A mostly helical protein face that mixes greasy side chains with charged and polar ones poses a chemical problem: a binder must cover the hydrophobic parts without stranding the polar groups away from water. Here that face belongs to succinate dehydrogenase assembly factor 2 from Roseobacteraceae (possibly a single domain of it), and the binder is a nanobody. Every structure and binding outcome below is computed, and nothing has been measured.

Target sequence: MTNVSDNEARLKRARMRSMRRGIKEMDLILVAYCEARLTTMDPATLTQYESLLNENDQDLYQWVSGQAEAPETLQTMVADIRSVALLATGGVGLRG

Starting nanobody: EVQLVESGGGLVQAGGSLRLSCVASGIPSLSNLMAWYRQPPGNERDWVATILGDLILYADSVKGRFTVSRDNAKNTLYLQMNSLEPEDTATYYCWDFRNGIWGQGTLVTVSS

Folding the sequences together gives this model.
Amino acid sequence: MTNVSDNEARLKRARMRSMRRGIKEMDLILVAYCEARLTTMDPATLTQYESLLNENDQDLYQWVSGQAEAPETLQTMVADIRSVALLATGGVGLRG
Amino acid sequence: EVQLVESGGGLVQAGGSLRLSCVASGIPSLSNLMAWYRQPPGNERDWVATILGDLILYADSVKGRFTVSRDNAKNTLYLQMNSLEPEDTATYYCWDFRNGIWGQGTLVTVSS
């Protein structure tokens, strides 16, 4: 019998959903975000991230790439995602 | 078969300028997430700049001297290099994060 806390289950699911998007750039961007932020999110932030992950991939991509404005409730998180993506590519975090 | 081809490198005196091009083929448009890297002779590949849509981040060593831009009609990413120094000598590569590919590189040599 395997015991998994509710928080650990949420984190595992969020990580899985981050890496399995319909757009390859979104996979890369959200995986980097998870690596930088996921285990240090407070509960409210994690709930907000789960809400973001419920959005469809085309909308997320348009927001993260700056092609469209994110919904007001997600704008701060989207800005953080864009910032982390740029920093992750800065030769520090990405292999290959 | 996505390909990236860098060009515009050459020999230039310190203080000079060059504009590098990265032309993408095999795709209908440039990826929103792309980067420039450079490899100085005998050294590891260094990050120069990343573009994500309308946002660009530069390495501290090139900030204020280099500018990234794109021309979507030509499927081309540019690197404008001004105030070049001998330490900018390197082979310059563009990188497409979506497709995981490099170009063949273009050599920039800056003489003092």

Numbering runs sequentially along each chain, without an antibody scheme. Substitutions are always in the binder, and each variant is built on and compared with the reference, the best design so far.

## Variant 1

What happens with L57P/F97W, in CDR2 and CDR3?

Prediction: The variant ranks far worse and cannot be placed reliably on the target. In the reference, L57 rests on target L86 and L87, and F97 on target L28, T89 and L94. Proline may distort the backbone, or tryptophan may be too bulky; the pair cannot tell us which.

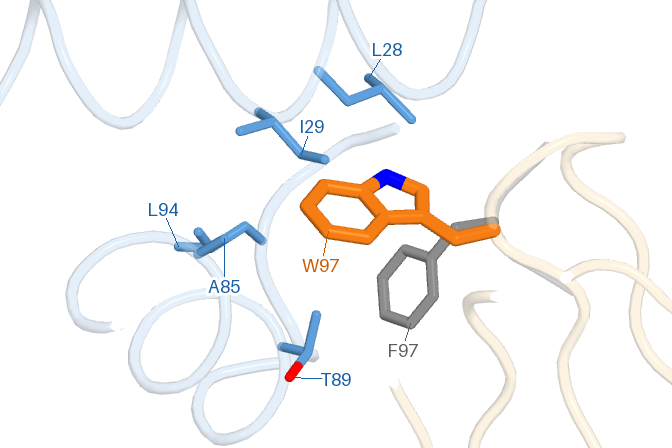
F97W near target L28, T89 and L94, with the old side chain gray, the new one orange and target residues blue. In every panel, a dashed line is a polar contact in that particular model; some don't hold up in repeat predictions, and the text doesn't count them.

## Variant 2

How does L33F, in CDR1, fare?

Prediction: Computed binding goes down sharply, and no dependable pose emerges. L33 lies against target E25 and I29. Phenylalanine keeps the hydrophobic character but changes size and shape, and without a pose the contacts cannot explain why this design suffers.

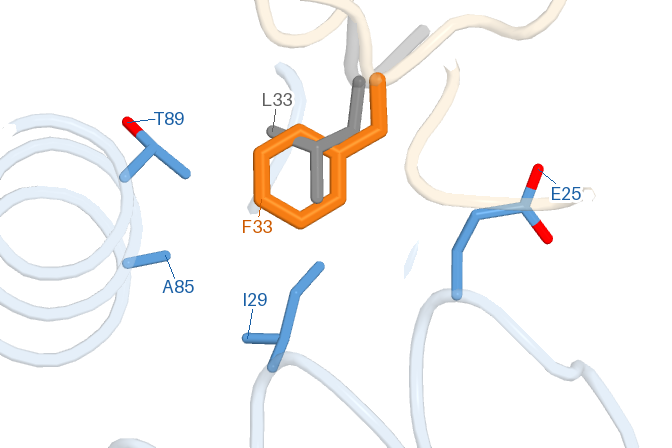
L33F beside target E25 and I29.

## Variant 3

What does L55F/L57K do to CDR2?

Prediction: It ranks better and becomes the reference. Where L55 touches target R82 and L86, F55 covers S65, G66 and R82, plausibly suiting a flat ring. K57 keeps leucine's contacts with target L86 and L87, presumably through its hydrocarbon stem. Binder D54 trades its salt bridge to target R82 for a backbone hydrogen bond with S65, which binder N32 stops touching. Neither substitution can be credited alone.

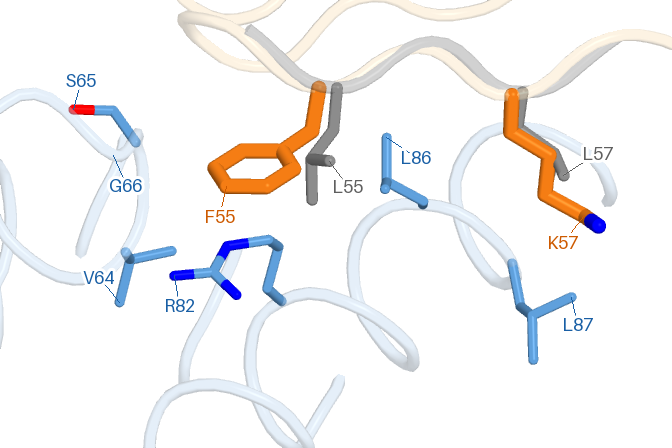
L55F/L57K with target S65, G66, R82, L86 and L87.

## Variant 4

Does G100Q, in CDR3, matter?

Prediction: It is predicted to be harmless but no help, so the reference stays. Glycine has no steady contact, whereas Q100 reaches target K24. Binder D54 loses its backbone bond to target S65. Touching a flexible lysine may simply be worth little.

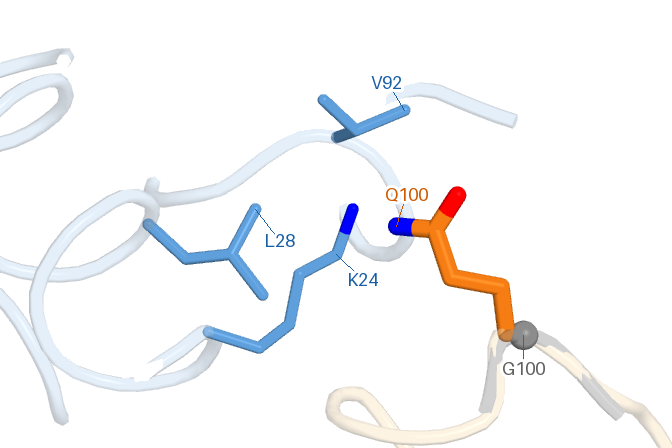
G100Q near target K24.

## Variant 5

What follows from F55G, in CDR2?

Prediction: A weaker binder is expected. The ring's packing on target S65, G66 and R82 gives way to faint contact with R82 and L86. Binder N32 and L52 gain contacts and the D54 salt bridge returns, yet these do not compensate, suggesting that the ring itself contributes.

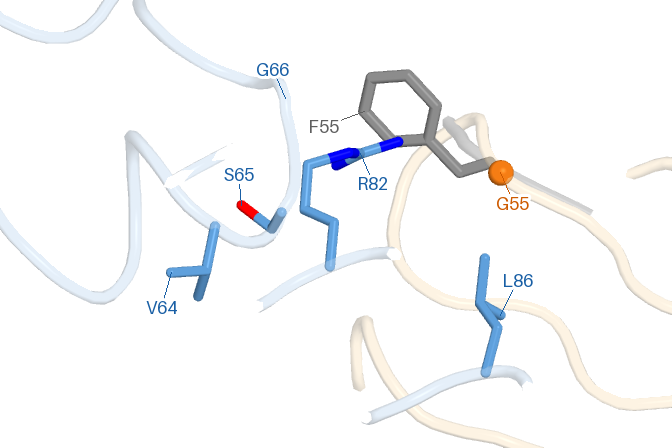
F55G with target S65, G66, R82 and L86.

## Variant 6

What is the effect of T50S, in CDR2?

Prediction: Computed binding is about unchanged, and T50 stays. Serine keeps the hydrogen bond to target T89 but loses the packing on L86 and T89. Binder L52 picks up target L86, while D54 loses its backbone bond. Threonine's methyl group appears dispensable.

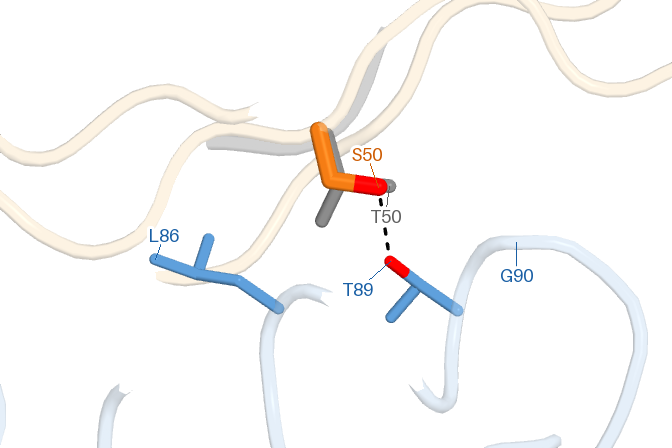
T50S beside target L86 and T89.

## Variant 7

Where does S31Y/G53Y, in CDR1 and CDR2, rank?

Prediction: It ranks far worse. Position 31 merely shifts from grazing target E25 to grazing Y61. Y53 presses on target S65 and Q67, where glycine only brushes S65. Binder L52 and F55 gain contacts, but the T50 and D54 hydrogen bonds disappear, as does L52's contact with target I29. Bulk at 53 may displace CDR2, though it is not tested alone.

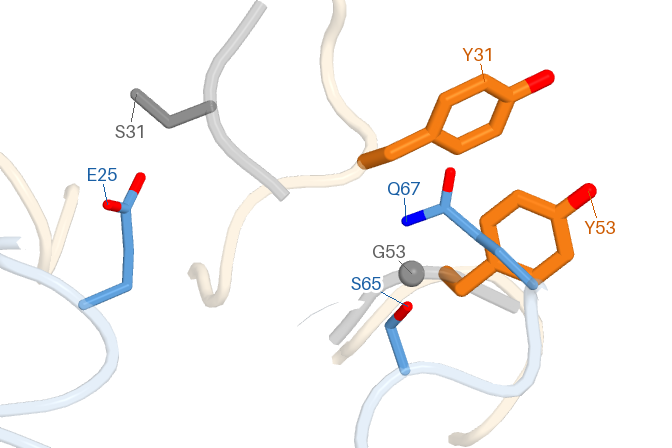
S31Y/G53Y near target E25, S65 and Q67.

## Variant 8

What comes of N32K/R98Q, in CDR1 and CDR3?

Prediction: The pair is predicted to be harmful. K32 loses asparagine's hydrogen bond to target Y61 but lies along Y61, S65 and Q67, and the binder backbone at 32 and 33 bonds to target E25. Q98 touches target K24 and E25 but cannot form arginine's salt bridge with E25. That lost charge pair is a plausible cause, though not an isolated one.

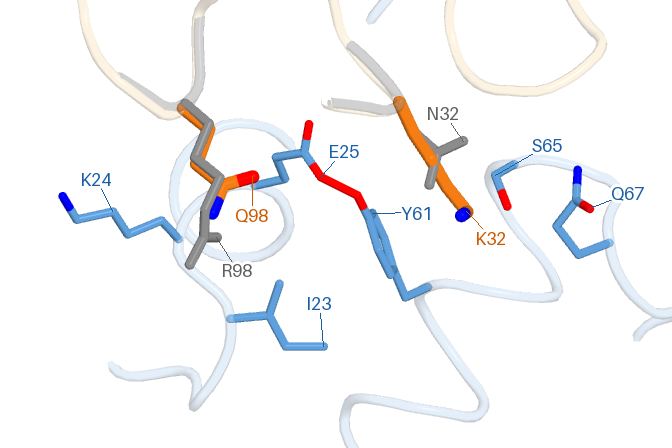
N32K/R98Q with target K24, E25, Y61, S65 and Q67.

## Variant 9

How does L52F/F97L, in CDR2 and CDR3, compare?

Prediction: A much weaker binder is expected. F52 keeps leucine's contacts with target I29 and S65 and adds Y61, V64, R82, A85 and L86. Position 97 moves from target T89 to L28, and binder D54 loses its backbone bond. The extra contacts may reflect crowding, or losing the ring at 97 may be the cost.

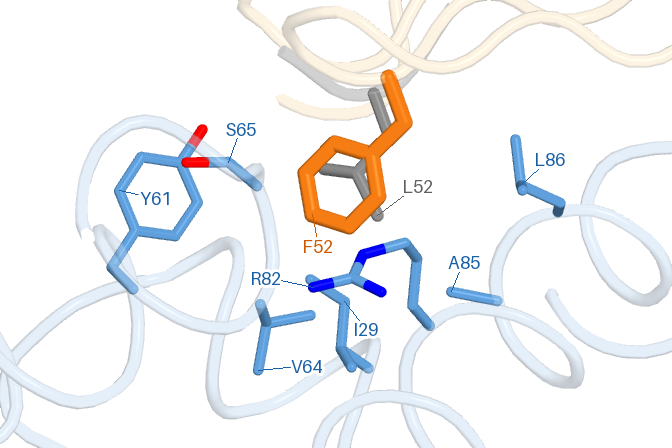
L52F among target I29, Y61, V64, S65, R82, A85 and L86.

## Variant 10

What does F97R/R98Y do in CDR3?

Prediction: Computed binding goes down. R97 exchanges packing on target T89 for a hydrogen bond to the A85 backbone, and Y98 touches target K24 and E25 without a salt bridge. The pose shifts: binder L52 gains target L86, but W47 leaves target G90 and T50 loses its bond to T89. Moving the positive charge along by one residue apparently does not preserve its role.

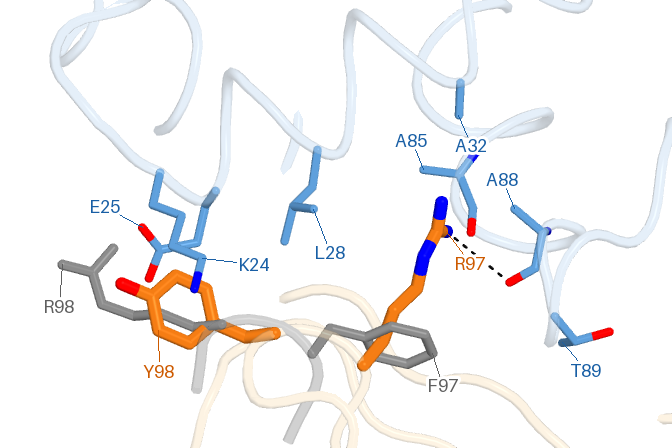
F97R/R98Y near target K24, E25, A85 and T89.

## Variant 11

What about F55Q/F97D, in CDR2 and CDR3?

Prediction: It ranks far worse, with no trustworthy pose. The reference has F55 on target S65, G66 and R82, and F97 on target T89. Both rings become polar groups, which are probably costly to pull out of water, especially the charged aspartate.

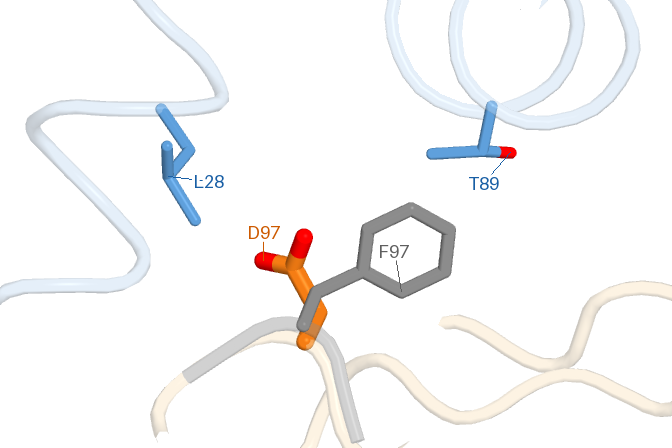
F97D near target L28 and T89, with the variant laid onto the earlier design's pose.

## Variant 12

How does N32L, in CDR1, turn out?

Prediction: It is predicted to be helpful and becomes the reference. Asparagine both touches and hydrogen-bonds to target Y61; leucine gives up the bond but packs on Y61 and Q67. A nonpolar side chain against the tyrosine ring seems worth more than a bond that water could also supply.

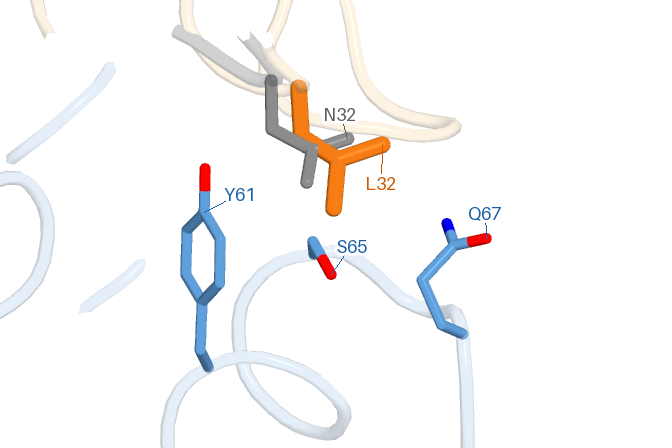
N32L beside target Y61 and Q67.

## Variant 13

Does S31D/D54W, in CDR1 and CDR2, make a difference?

Prediction: It ranks about the same and is not kept. D31 puts a negative charge near target E25, which serine only grazes. W54 loses the backbone bond to target S65 and just skims S65, G66 and Q67, while binder F97 leaves target L94. Both positions may be peripheral, although opposing effects could cancel.

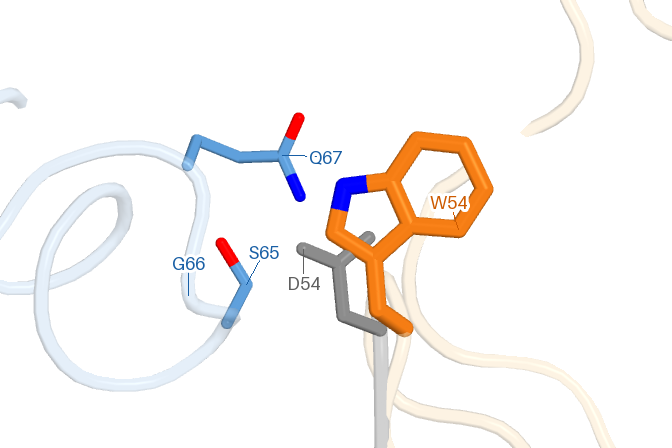
D54W near target S65, G66 and Q67.

## Variant 14

What results from L33F/K57M, in CDR1 and CDR2?

Prediction: A stronger binder is expected, and it becomes the reference. F33 keeps leucine's contacts with target E25 and I29 and also reaches T89. M57 covers target L86 and L87 as lysine does, but without a charge, which should suit those leucines. L33F alone ranks far worse in the starting design, and here positions 32, 55 and 57 all differ. Its effect seems to depend on context, and its share of this gain is unknown.

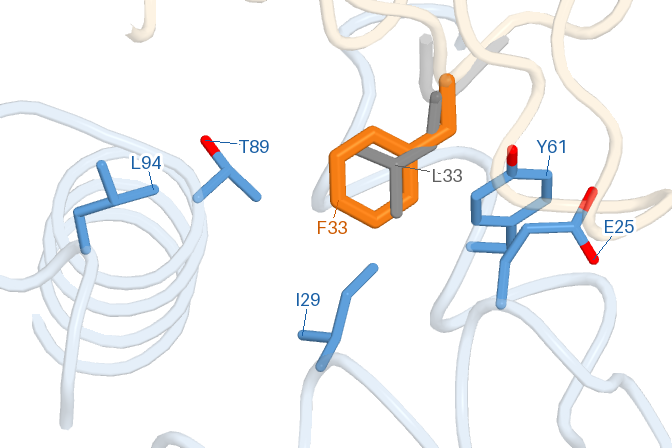
L33F with target E25, I29 and T89.

## Variant 15

What does F33W do in CDR1?

Prediction: Computed binding goes down. Tryptophan adds target L28 to phenylalanine's contacts with E25, I29 and T89, but binder L52 loses target I29 and binder F97 loses L28. The larger ring seems to gain its surface at its neighbours' expense.

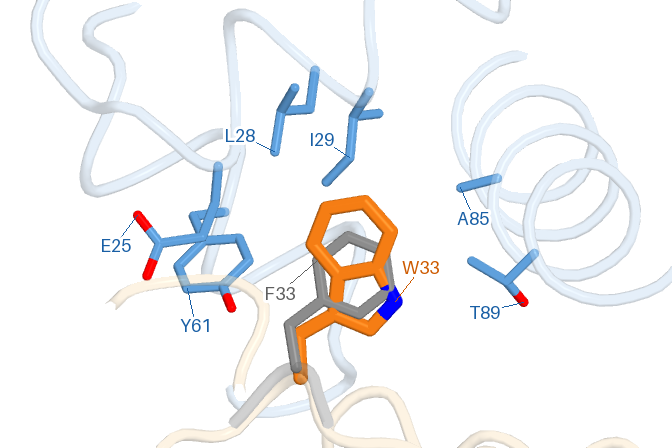
F33W among target E25, L28, I29 and T89.

## Variant 16

How does G100S, in CDR3, fare?

Prediction: Computed binding holds about level, so glycine stays. Serine turns a faint contact with target K24 into a hydrogen bond, and binder F33 gains target L94. As with glutamine here, engaging this lysine brings no clear benefit, perhaps because water serves it equally well.

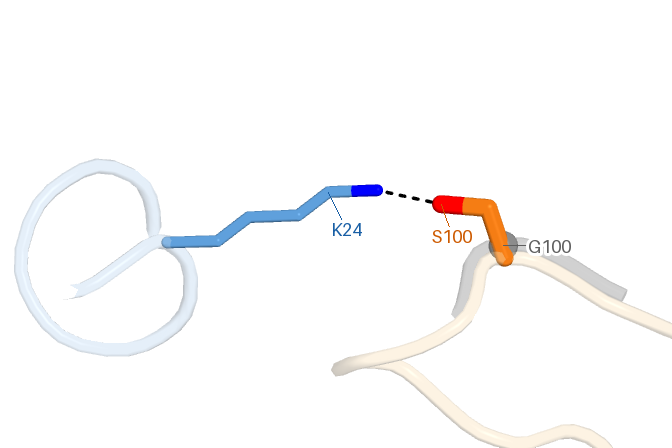
G100S beside target K24.

## Variant 17

What happens in CDR2 with T50Y/G53L?

Prediction: The pair is predicted to be very harmful, and the complex has no reliable pose. T50 sits against target L86 and T89 and hydrogen-bonds to T89, while G53 lightly touches target S65 and Q67. Both substitutions add bulk, so crowding at either position could be responsible.

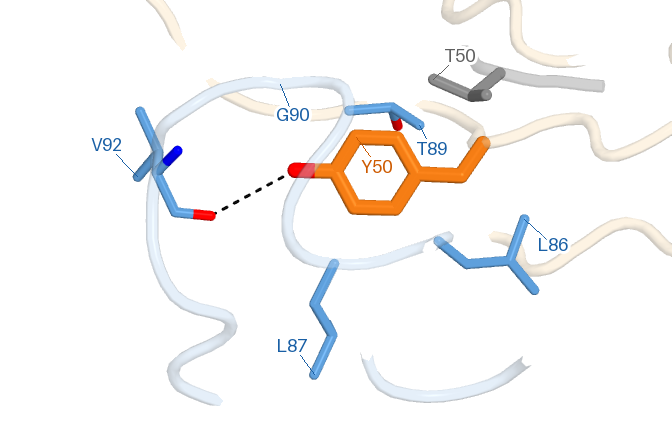
T50Y near target L86, T89 and G90.

## Variant 18

Where does L52M/F55S, in CDR2, rank?

Prediction: It ranks far worse and yields no convincing pose. In the reference, L52 meets target I29 and S65, and F55 covers S65, G66 and R82. Losing the ring fits the decline seen with F55G, though swapping branched leucine for flexible methionine may add to it.

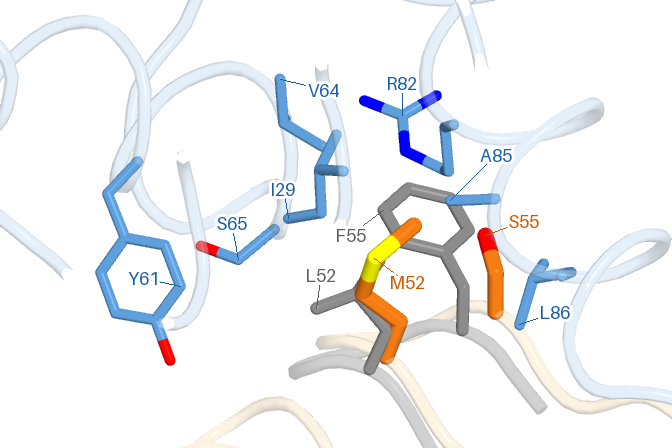
L52M/F55S with target I29, S65, R82 and L86.

## Variant 19

What is the effect of D54S/F55D, in CDR2?

Prediction: Computed binding falls steeply. D54 bonds to the backbone of target S65 and to Q67, whereas S54 only brushes S65. D55 touches target R82 and forms a salt bridge with it, but abandons S65 and G66. A charge pair apparently cannot make up for the lost ring and hydrogen bonds.

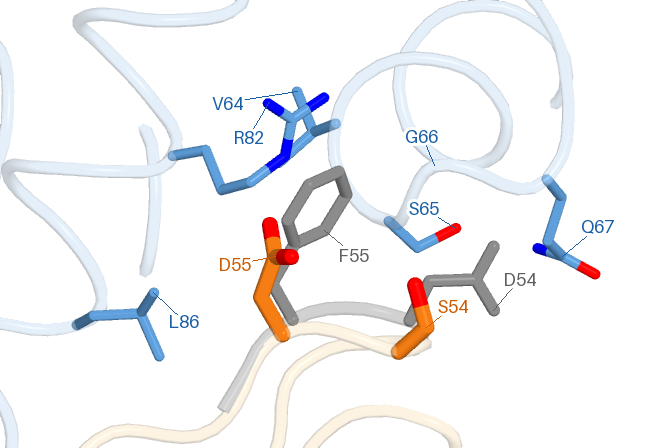
D54S/F55D near target S65, G66, Q67 and R82.

## What the target favors

The best design overall is variant 14, which carries N32L/L33F/L55F/L57M. It ranks far better than the starting nanobody, and its interface is predicted with confidence.

Final nanobody: EVQLVESGGGLVQAGGSLRLSCVASGIPSLSLFMAWYRQPPGNERDWVATILGDFIMYADSVKGRFTVSRDNAKNTLYLQMNSLEPEDTATYYCWDFRNGIWGQGTLVTVSS

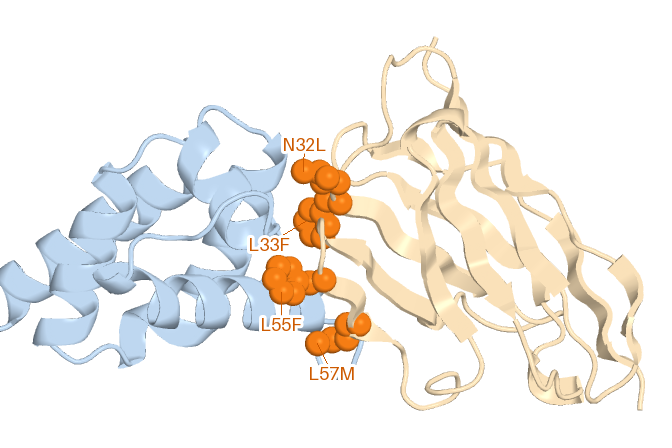
The whole final complex, with the target pale blue, the binder pale orange and side chains that differ from the start as orange spheres.

The predictions favor a largely hydrophobic binder face. In CDR1, that means leucine at 32 against target Y61 and Q67 and, in this background, phenylalanine at 33 against E25, I29 and T89. In CDR2, it means leucine at 52 by target I29 and S65, an aromatic ring at 55 over S65, G66 and R82, and a long aliphatic chain at 57 on L86 and L87. In CDR3, F97 covers target L28 and T89, and every variant replacing it ranks lower, though always with a second substitution.

Target T89 is a hub: binder framework residue W47 rests on it, framework Y37 hydrogen-bonds to its backbone, and a small hydroxyl side chain at 50 bonds to it too. The predictions also favor keeping binder R98 paired with target E25, while positions 100 and, less certainly, 31 and 54 appear tolerant.

They disfavor tryptophan at 33 and removal of the ring at 55. On evidence from paired substitutions only, they also disfavor bulk at 50, 52 or 53, proline at 57 and charge at 97. An added contact is a poor guide by itself, since it may cost a neighbouring residue its own.